Nanobody recognition of a methionine-rich surface on an SCP2 domain

A protein surface made largely of methionine, valine and proline poses an awkward chemical problem: its side chains can be buried, but they offer few directional interactions to fix a partner in place. The site studied here, on an SCP2 domain-containing protein from Nitrospirota, was such a surface, mostly helical and dotted with a few polar residues. All structures and outcomes below were computed predictions, and none was tested experimentally.

The target sequence was MKPTTIGEFFQSLPASLDRDAAEDVTVVYQFDLSGTQGGQYSVQVKDGACTVQAGAHADPQVTISMAGDDCLKLLNGKLNVPASVMTGRLRVSGDMGLAMQLKSLFPTLGA

The starting binder, a nanobody of 113 residues, was QVQLQESGGGLVQAGGSLRLSCAASGNISRIYIMGWYRQAPGKEREFVAAISRDGSSYYADSVKGRFTISRDNAKNTVYLQMNSLKPEDTAVYYCASEQGEYWGQGTQVTVSS

This is the structural model for those sequences.
Amino acid sequence: MKPTTIGEFFQSLPASLDRDAAEDVTVVYQFDLSGTQGGQYSVQVKDGACTVQAGAHADPQVTISMAGDDCLKLLNGKLNVPASVMTGRLRVSGDMGLAMQLKSLFPTLGA
Amino acid sequence: QVQLQESGGGLVQAGGSLRLSCAASGNISRIYIMGWYRQAPGKEREFVAAISRDGSSYYADSVKGRFTISRDNAKNTVYLQMNSLKPEDTAVYYCASEQGEYWGQGTQVTVSS
């Protein structure tokens, strides 16, 4: 599925969780998105399940900040993730290793 | 703290080649992505190439097919092989870690026509 809005993406995200990859994983990802497709979303992975809430989480392990339009491009495979992180187009605060784990947890990202 | 040290810059004729090196030292366990930027006089600093810890590499369109980035994890060193150099490649080349957290001092590359 290729979302056309940030809301559509986050609404569909829990269904794309790889439950085997999520076994014994506990993490909260905070997305702080700016611009036209902006918004704040938290993604909690716990007990083999994923929940998504609008707004800011009190204690995320990883915060990902970028323009919302860029986030859509990244999710549709139209942005290079390492280059975006290198240049600061995608900013990561917190655990970079857990940030890199997102693709294992949600293998359809960028496909 | 992390120190990045570039080497390998110089003067070369158009069509020639140079290889830049960037050695990383210090508390490098937190660095996942390293790469190169360049800045020509009067221009904004621009991204050139990056390579992640797993060896995946990425290039700006202006250098794709001419430049190759690689890394030696045992030496904590990243290399930029620059082939088919053009006068437009003249710039100070900077090594950097992800998000601009650490920068080298830069090495001059001058390509004469």
């Amino acid at each position: 599925m290729k979302p056309t809005t940030i809301g559509e993406f986050f609404q569909s995200l829990p269904a794309s969780l790889d439950r085997d990859a999520a076994e014994d994983v506990t993490v909260v990802y905070q997305f702080d998105l700016s611009g036209t497709q902006g918004g704040q979303y938290s993604v909690q992975v716990k007990d083999g399940a994923c929940t998504v809430q609008a707004g800011a989480h009190a204690d995320p392990q990883v915060t990902i900040s970028m323009a919302g339009d860029d986030c859509l491009k990244l999710l549709n495979g139209k942005l290079n993730v390492p280059a975006s992180v290198m240049t600061g187009r995608l900013r990561v605060s917190g655990d970079m290793g857990l940030a890199m784990q997102l693709k294992s947890l949600f293998p359809t990202l960028g496909a | 703290q992390v120190q990045l040290q570039e080497s390998g810059g110089g003067l070369v004729q158009a069509g020639g080649s140079l290889r830049l090196s960037c050695a990383a030292s210090g508390n490098i366990s937190r660095i996942y992505i390293m790469g190169w930027y360049r800045q020509a006089p009067g221009k904004e600093r621009e991204f050139v190439a990056a390579i992640s810890r797993d060896g995946s590499s990425y290039y700006a369109d202006s250098v794709k097919g001419r430049f190759t980035i690689s890394r030696d994890n045992a030496k904590n060193t990243v290399y930029l092989q620059m082939n088919s150099l053009k006068p437009e490649d003249t710039a100070v080349y900077y090594c950097a870690s992800e998000q601009g957290e650490y920068w080298g001092q830069g090495t001059q590359v001058t390509v004469s026509s």

Residues were numbered sequentially along each chain, not by an antibody scheme. In the starting model, binder I33, Y37, F47 and A50 gathered around target M86, with Y37 hydrogen-bonding to its backbone. Binder Y32 and E98 met target M96, Y58 lay against target N80 and P82, and Q99 hydrogen-bonded to the backbone of target V85, M86 and V92. Each candidate was made from, and compared with, the best design so far, termed the template.

With Y to A at position 32, in CDR1, the binder was predicted to bind the target less avidly. The tyrosine had rested on target M96 and G97, whereas the alanine variant could not be placed with confidence. A methyl group presumably covered too little of this surface.

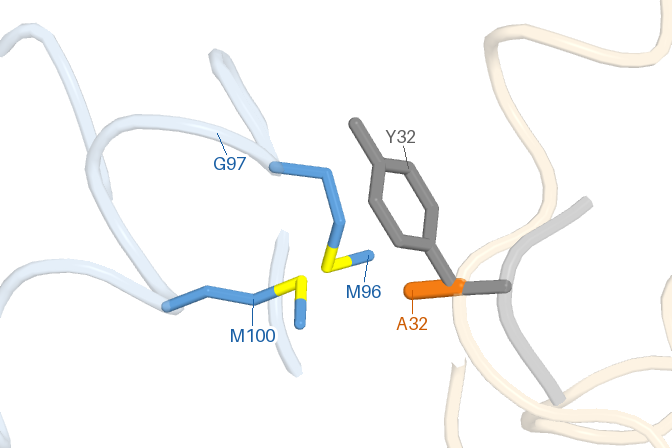
Y to A at position 32 near target M96, G97 and M100, with the old side chain gray, the new one orange and target residues blue. These views use one predicted model apiece and draw its polar contacts as dashes; some don't hold up in repeat predictions, and the text doesn't count them.

With A to M at position 96 and E to W at position 98 in place, both in CDR3, predicted binding fell. Binder A96 had only grazed target M86, while E98 had lain against target M96. Both replacements added bulk, but no reliable binding geometry emerged, and their effects could not be separated here.

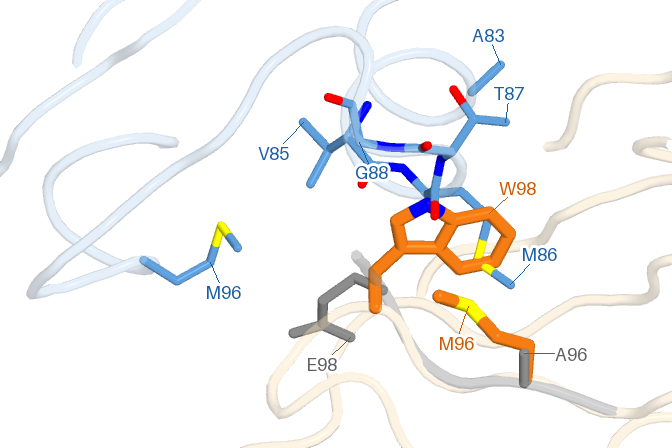
A to M at position 96 and E to W at position 98, overlaid on the template's pose near target V85, M86 and M96.

When Y to R at position 32 was applied, contact with the target was expected to weaken. The ring's packing on target M96 and G97 gave way to an uncertain pose. A flexible, charged side chain was probably a poor partner for this nonpolar patch.

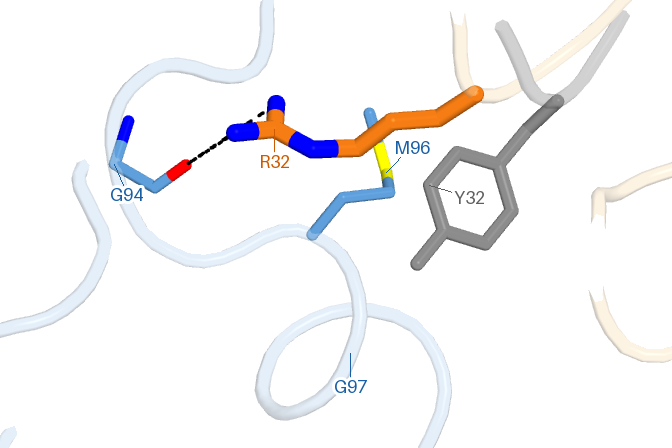
Y to R at position 32, with target G94, M96 and G97.

For the variant with E to W at position 98 alone, predicted affinity relative to the template fell. No dependable arrangement replaced the glutamate's contact with target M96, perhaps because the indole was too large. This substitution could thus account for the earlier pair's result, leaving the effect of methionine at binder position 96 unknown.

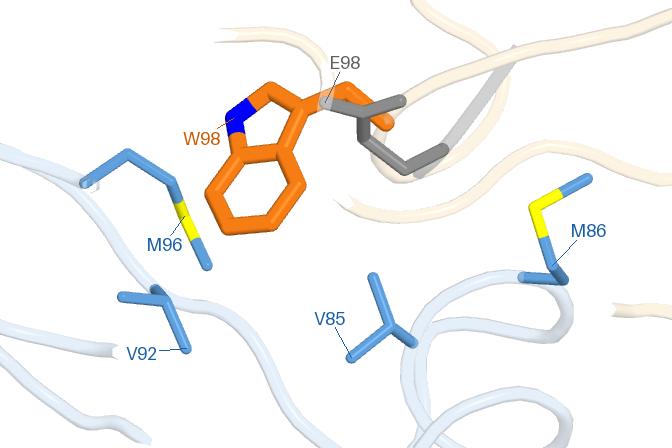
E to W at position 98, with target V85, M86, V92 and M96.

The modelled interface after G to T at position 100, in CDR3, was plausibly as stable as before. The glycine had scarcely reached target M86, whereas the threonine formed a main-chain hydrogen bond with it. Binder Y37 and F47, however, lost contact with target T87 and A83 respectively, which may have offset the gain. The substitution was not retained.

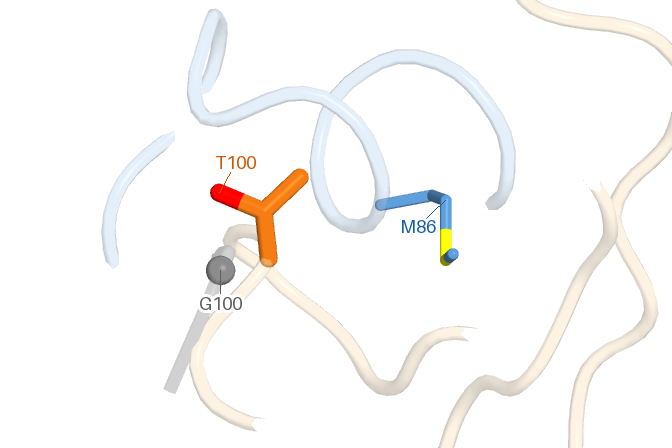
G to T at position 100, beside target M86.

The candidate combining Y to H at position 32 with Y to R at position 58, in CDR2, was predicted to bind less tightly than the template. The tyrosines had covered separate patches, target M96 and G97 for the first and N80 and P82 for the second. With both exchanged for more polar residues, the complex was poorly defined, and neither change could be singled out.

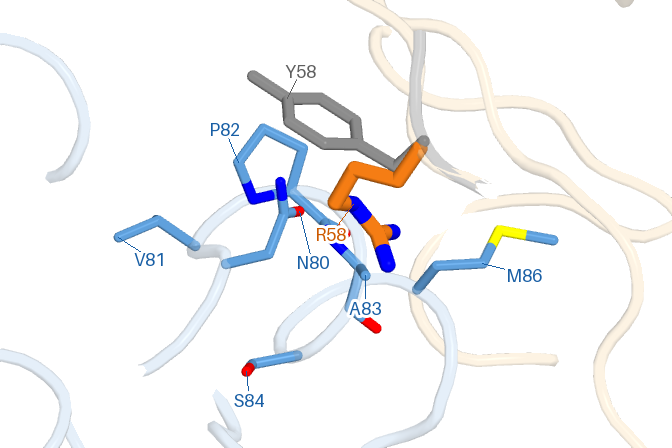
Y to R at position 58, from the double variant overlaid on the template's pose, near target N80, P82 and A83.

With G to Y at position 35, in CDR1, the binder was expected to hold the target less avidly. The glycine had lain just within reach of target M86, and the variant found no convincing pose. The ring may have occupied space that the methionine needed.

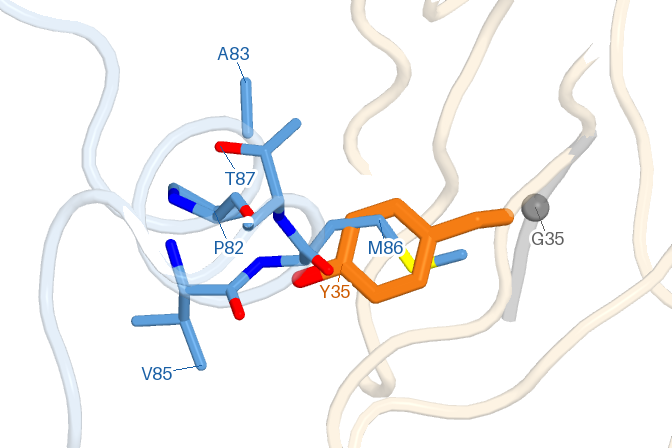
G to Y at position 35, overlaid on the template's pose near target V85, M86 and T87.

With Y to K at position 32 in place, computed binding declined. Again no trustworthy pose succeeded the tyrosine's contact with target M96 and G97. Like arginine, lysine offered a charged chain where a flat face seemed to be preferred.

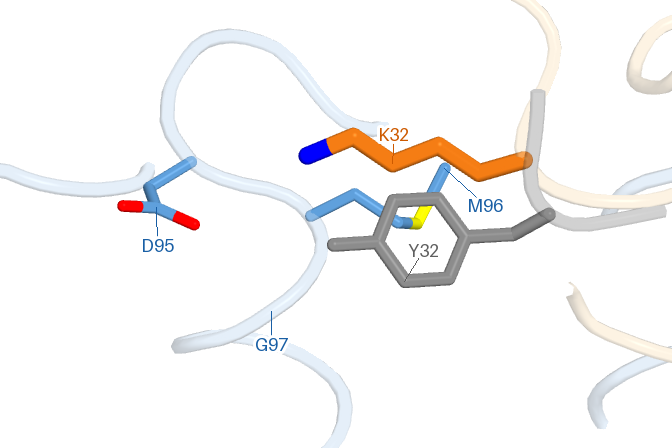
Y to K at position 32, with target D95, M96 and G97.

When Y to R at position 58 was applied alone, the interaction was predicted to weaken. The tyrosine had packed against target N80 and P82, while the arginine variant could not be positioned reliably, suggesting that the ring mattered. Since this change was unfavorable by itself, the earlier pairing said little about histidine at position 32.

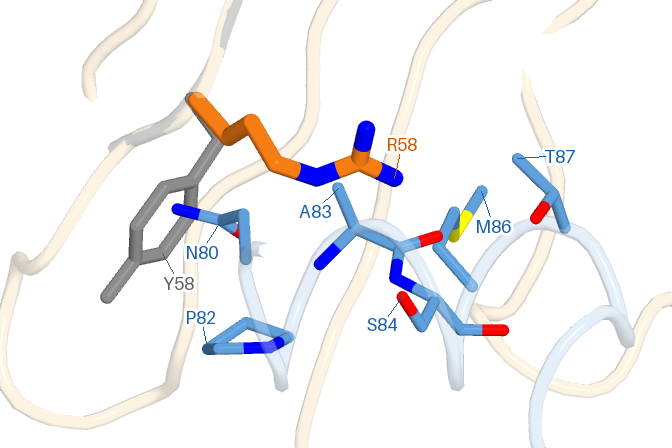
Y to R at position 58, overlaid on the template's pose near target N80, P82 and A83.

For G to D at position 35, modelled affinity dropped below that of the template. The glycine's marginal contact with target M86 was replaced by no well-defined arrangement. Burying a carboxylate beside methionine would be costly, but the similar result with tyrosine pointed to a shared cause, possibly lack of room.

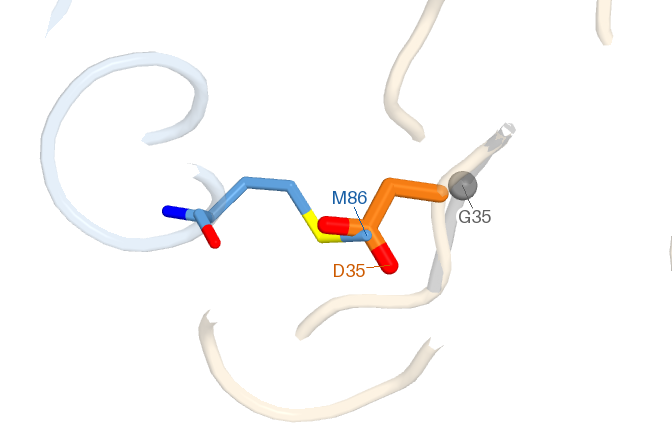
G to D at position 35, beside target M86.

The interface after S to E at position 56, in CDR2, was predicted to be more stable. The serine had made no lasting contact, whereas the glutamate lay against target P82 and formed a salt bridge with target K103. Its length and charge apparently outweighed the loss of binder Y37's contact with target T87 and F47's with A83. This candidate became the template.

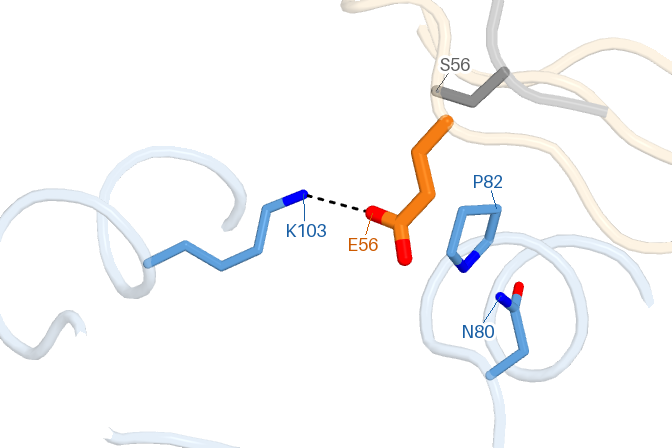
S to E at position 56, with target N80, P82 and K103.

The variant with E to Q at position 98 was computed to bind more tightly than this new template. The glutamate had touched target V85 and M96, and the glutamine kept only M96. Elsewhere, binder Y37 regained its hydrogen bond to the backbone of target M86 and E56 gained one to target N80, while Q99 lost its main-chain bonds to V85 and M86. A neutral amide was probably easier to bury beside methionine than a carboxylate. The substitution was carried forward.

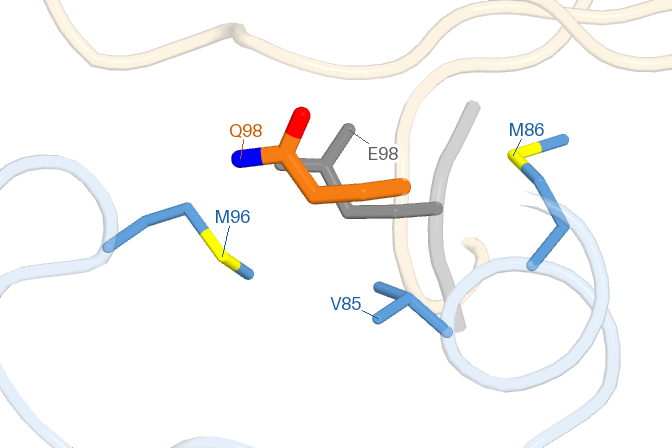
E to Q at position 98, with target V85, M86 and M96.

With Y to V at position 58, the binder was predicted to engage the target less avidly. Valine touched target N80 and A83, as the tyrosine did in this template, but presumably covered less of them. Binder S52 parted from target P82 and E56 lost its bond to N80. New packing of binder F47 on target M86 and the return of Q99's main-chain bonds evidently did not compensate.

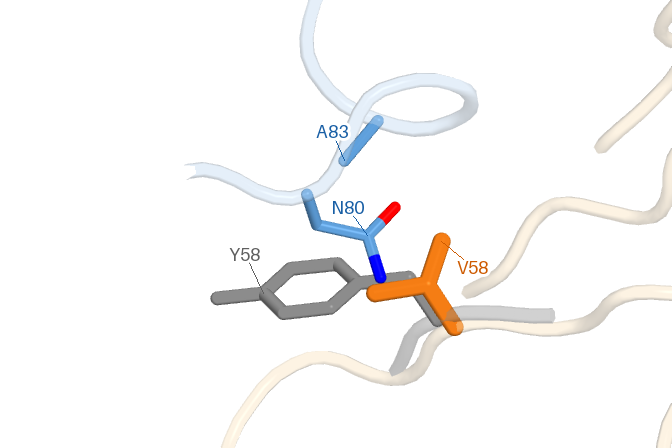
Y to V at position 58, with target N80 and A83.

With Y to F at position 32 in place, predicted binding stayed about level. Phenylalanine covered target M96, G97 and M100, just as the template's tyrosine did. Set beside alanine, arginine and lysine, this implied that the ring mattered and the hydroxyl was dispensable. The template kept its tyrosine.

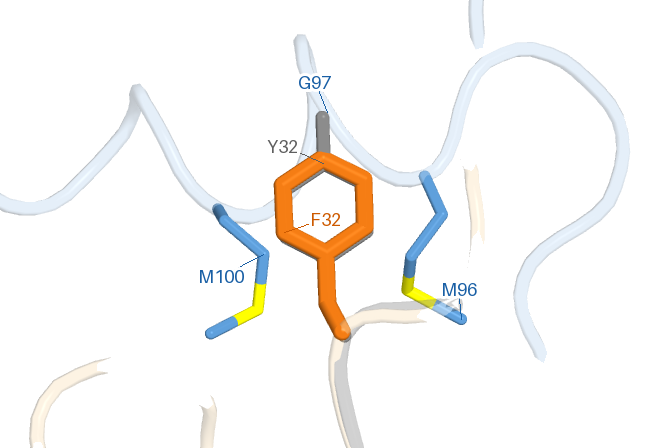
Y to F at position 32, with target M96, G97 and M100.

When E to R at position 56 was applied, modelled binding weakened. The glutamate's salt bridge with target K103, hydrogen bond to N80 and packing on P82 gave way to glancing contacts with V81, P82 and M100. Binder S52 also left target P82, although Q99 recovered a main-chain bond to V85. The result supported the inference that this position benefited from a charge complementary to the lysine.

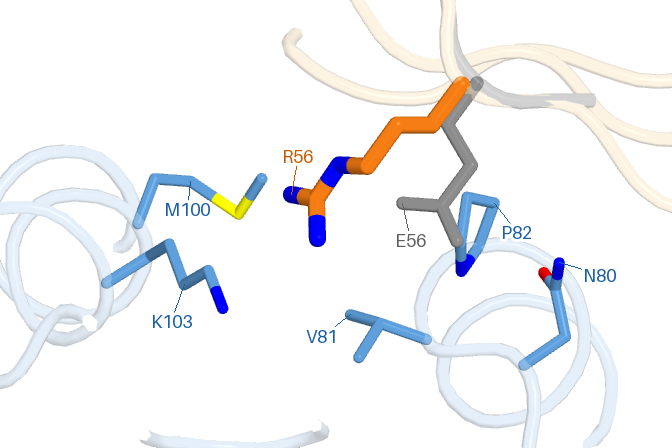
E to R at position 56, with target N80, V81, P82, M100 and K103.

For I to V at position 33, in CDR1, predicted affinity fell relative to the template. Valine still met target P82, V85 and M86, but binder Y32 slipped off target M96 and G97, and Y37 lost its bond to the M86 backbone. Binder R53, Q98 and Q99 gained contacts with target M100, V85 and M86 respectively. Removing a single carbon thus seemed to reseat the binder less favorably.

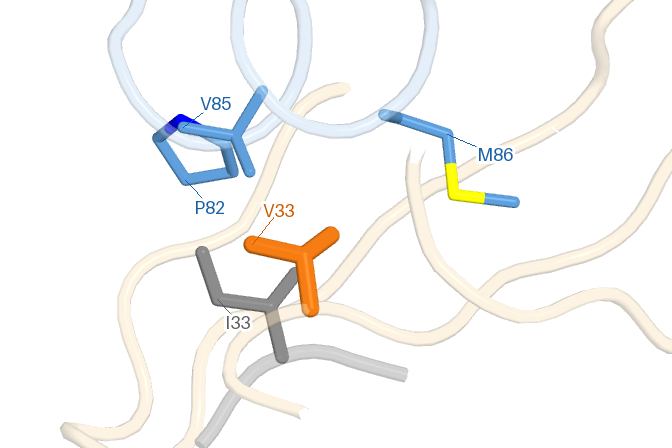
I to V at position 33, with target P82, V85 and M86.

The interface after R to G at position 30, in CDR1, together with Y to W at position 58 was predicted to be far more stable, and both substitutions were kept. Position 30 only brushed target M96 before and after, and tryptophan lay on target N80 and A83 as tyrosine had. Binder F47 gained contact with target M86 and Q99 a main-chain bond to V85, while A50 left M86, S52 left P82 and E56 lost its bond to N80. These shifts did not explain so large a gain. The indole may have covered more surface, or glycine may have relaxed the loop, but neither was tested alone.

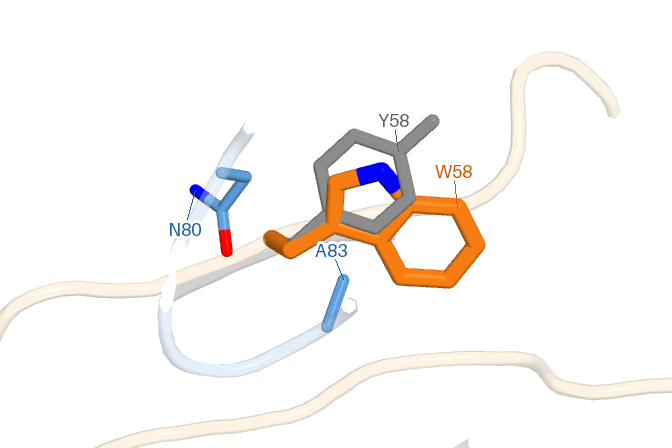
Y to W at position 58, with target N80 and A83.

This last candidate was the best overall, with a confidently modelled interface and far stronger predicted binding than the starting design. It carried G30, E56, W58 and Q98.

Its sequence was QVQLQESGGGLVQAGGSLRLSCAASGNISGIYIMGWYRQAPGKEREFVAAISRDGESWYADSVKGRFTISRDNAKNTVYLQMNSLKPEDTAVYYCASQQGEYWGQGTQVTVSS

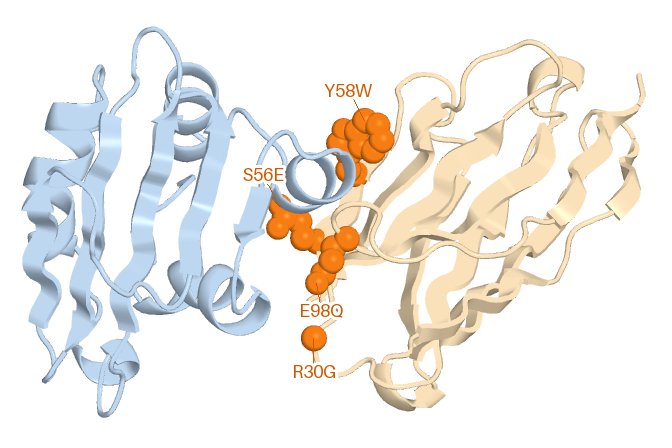
The final complex, with the target pale blue, the binder pale orange and the side chains that differ from the start as orange spheres.

Taken together, the predictions favored close nonpolar packing supported by a well-placed salt bridge. Target M96, G97 and M100 were best covered by tyrosine or phenylalanine at binder position 32, with neutral glutamine at 98 beside M96. Target P82, V85 and M86 preferred isoleucine to valine at 33, and glycine at 35 appeared to leave room for M86. Target K103 called for glutamate at 56, and N80 and A83 for a large aromatic residue at 58, the best being tryptophan in the company of glycine at 30. Binder Y37 and F47 against target M86, and Q99 bonded to the backbone of target V85 and V92, completed the interface but were never varied. The predictions disfavored small or positively charged residues at 32 and 58, tyrosine or aspartate at 35, tryptophan at 98, and a positive charge at 56 near the target's lysine.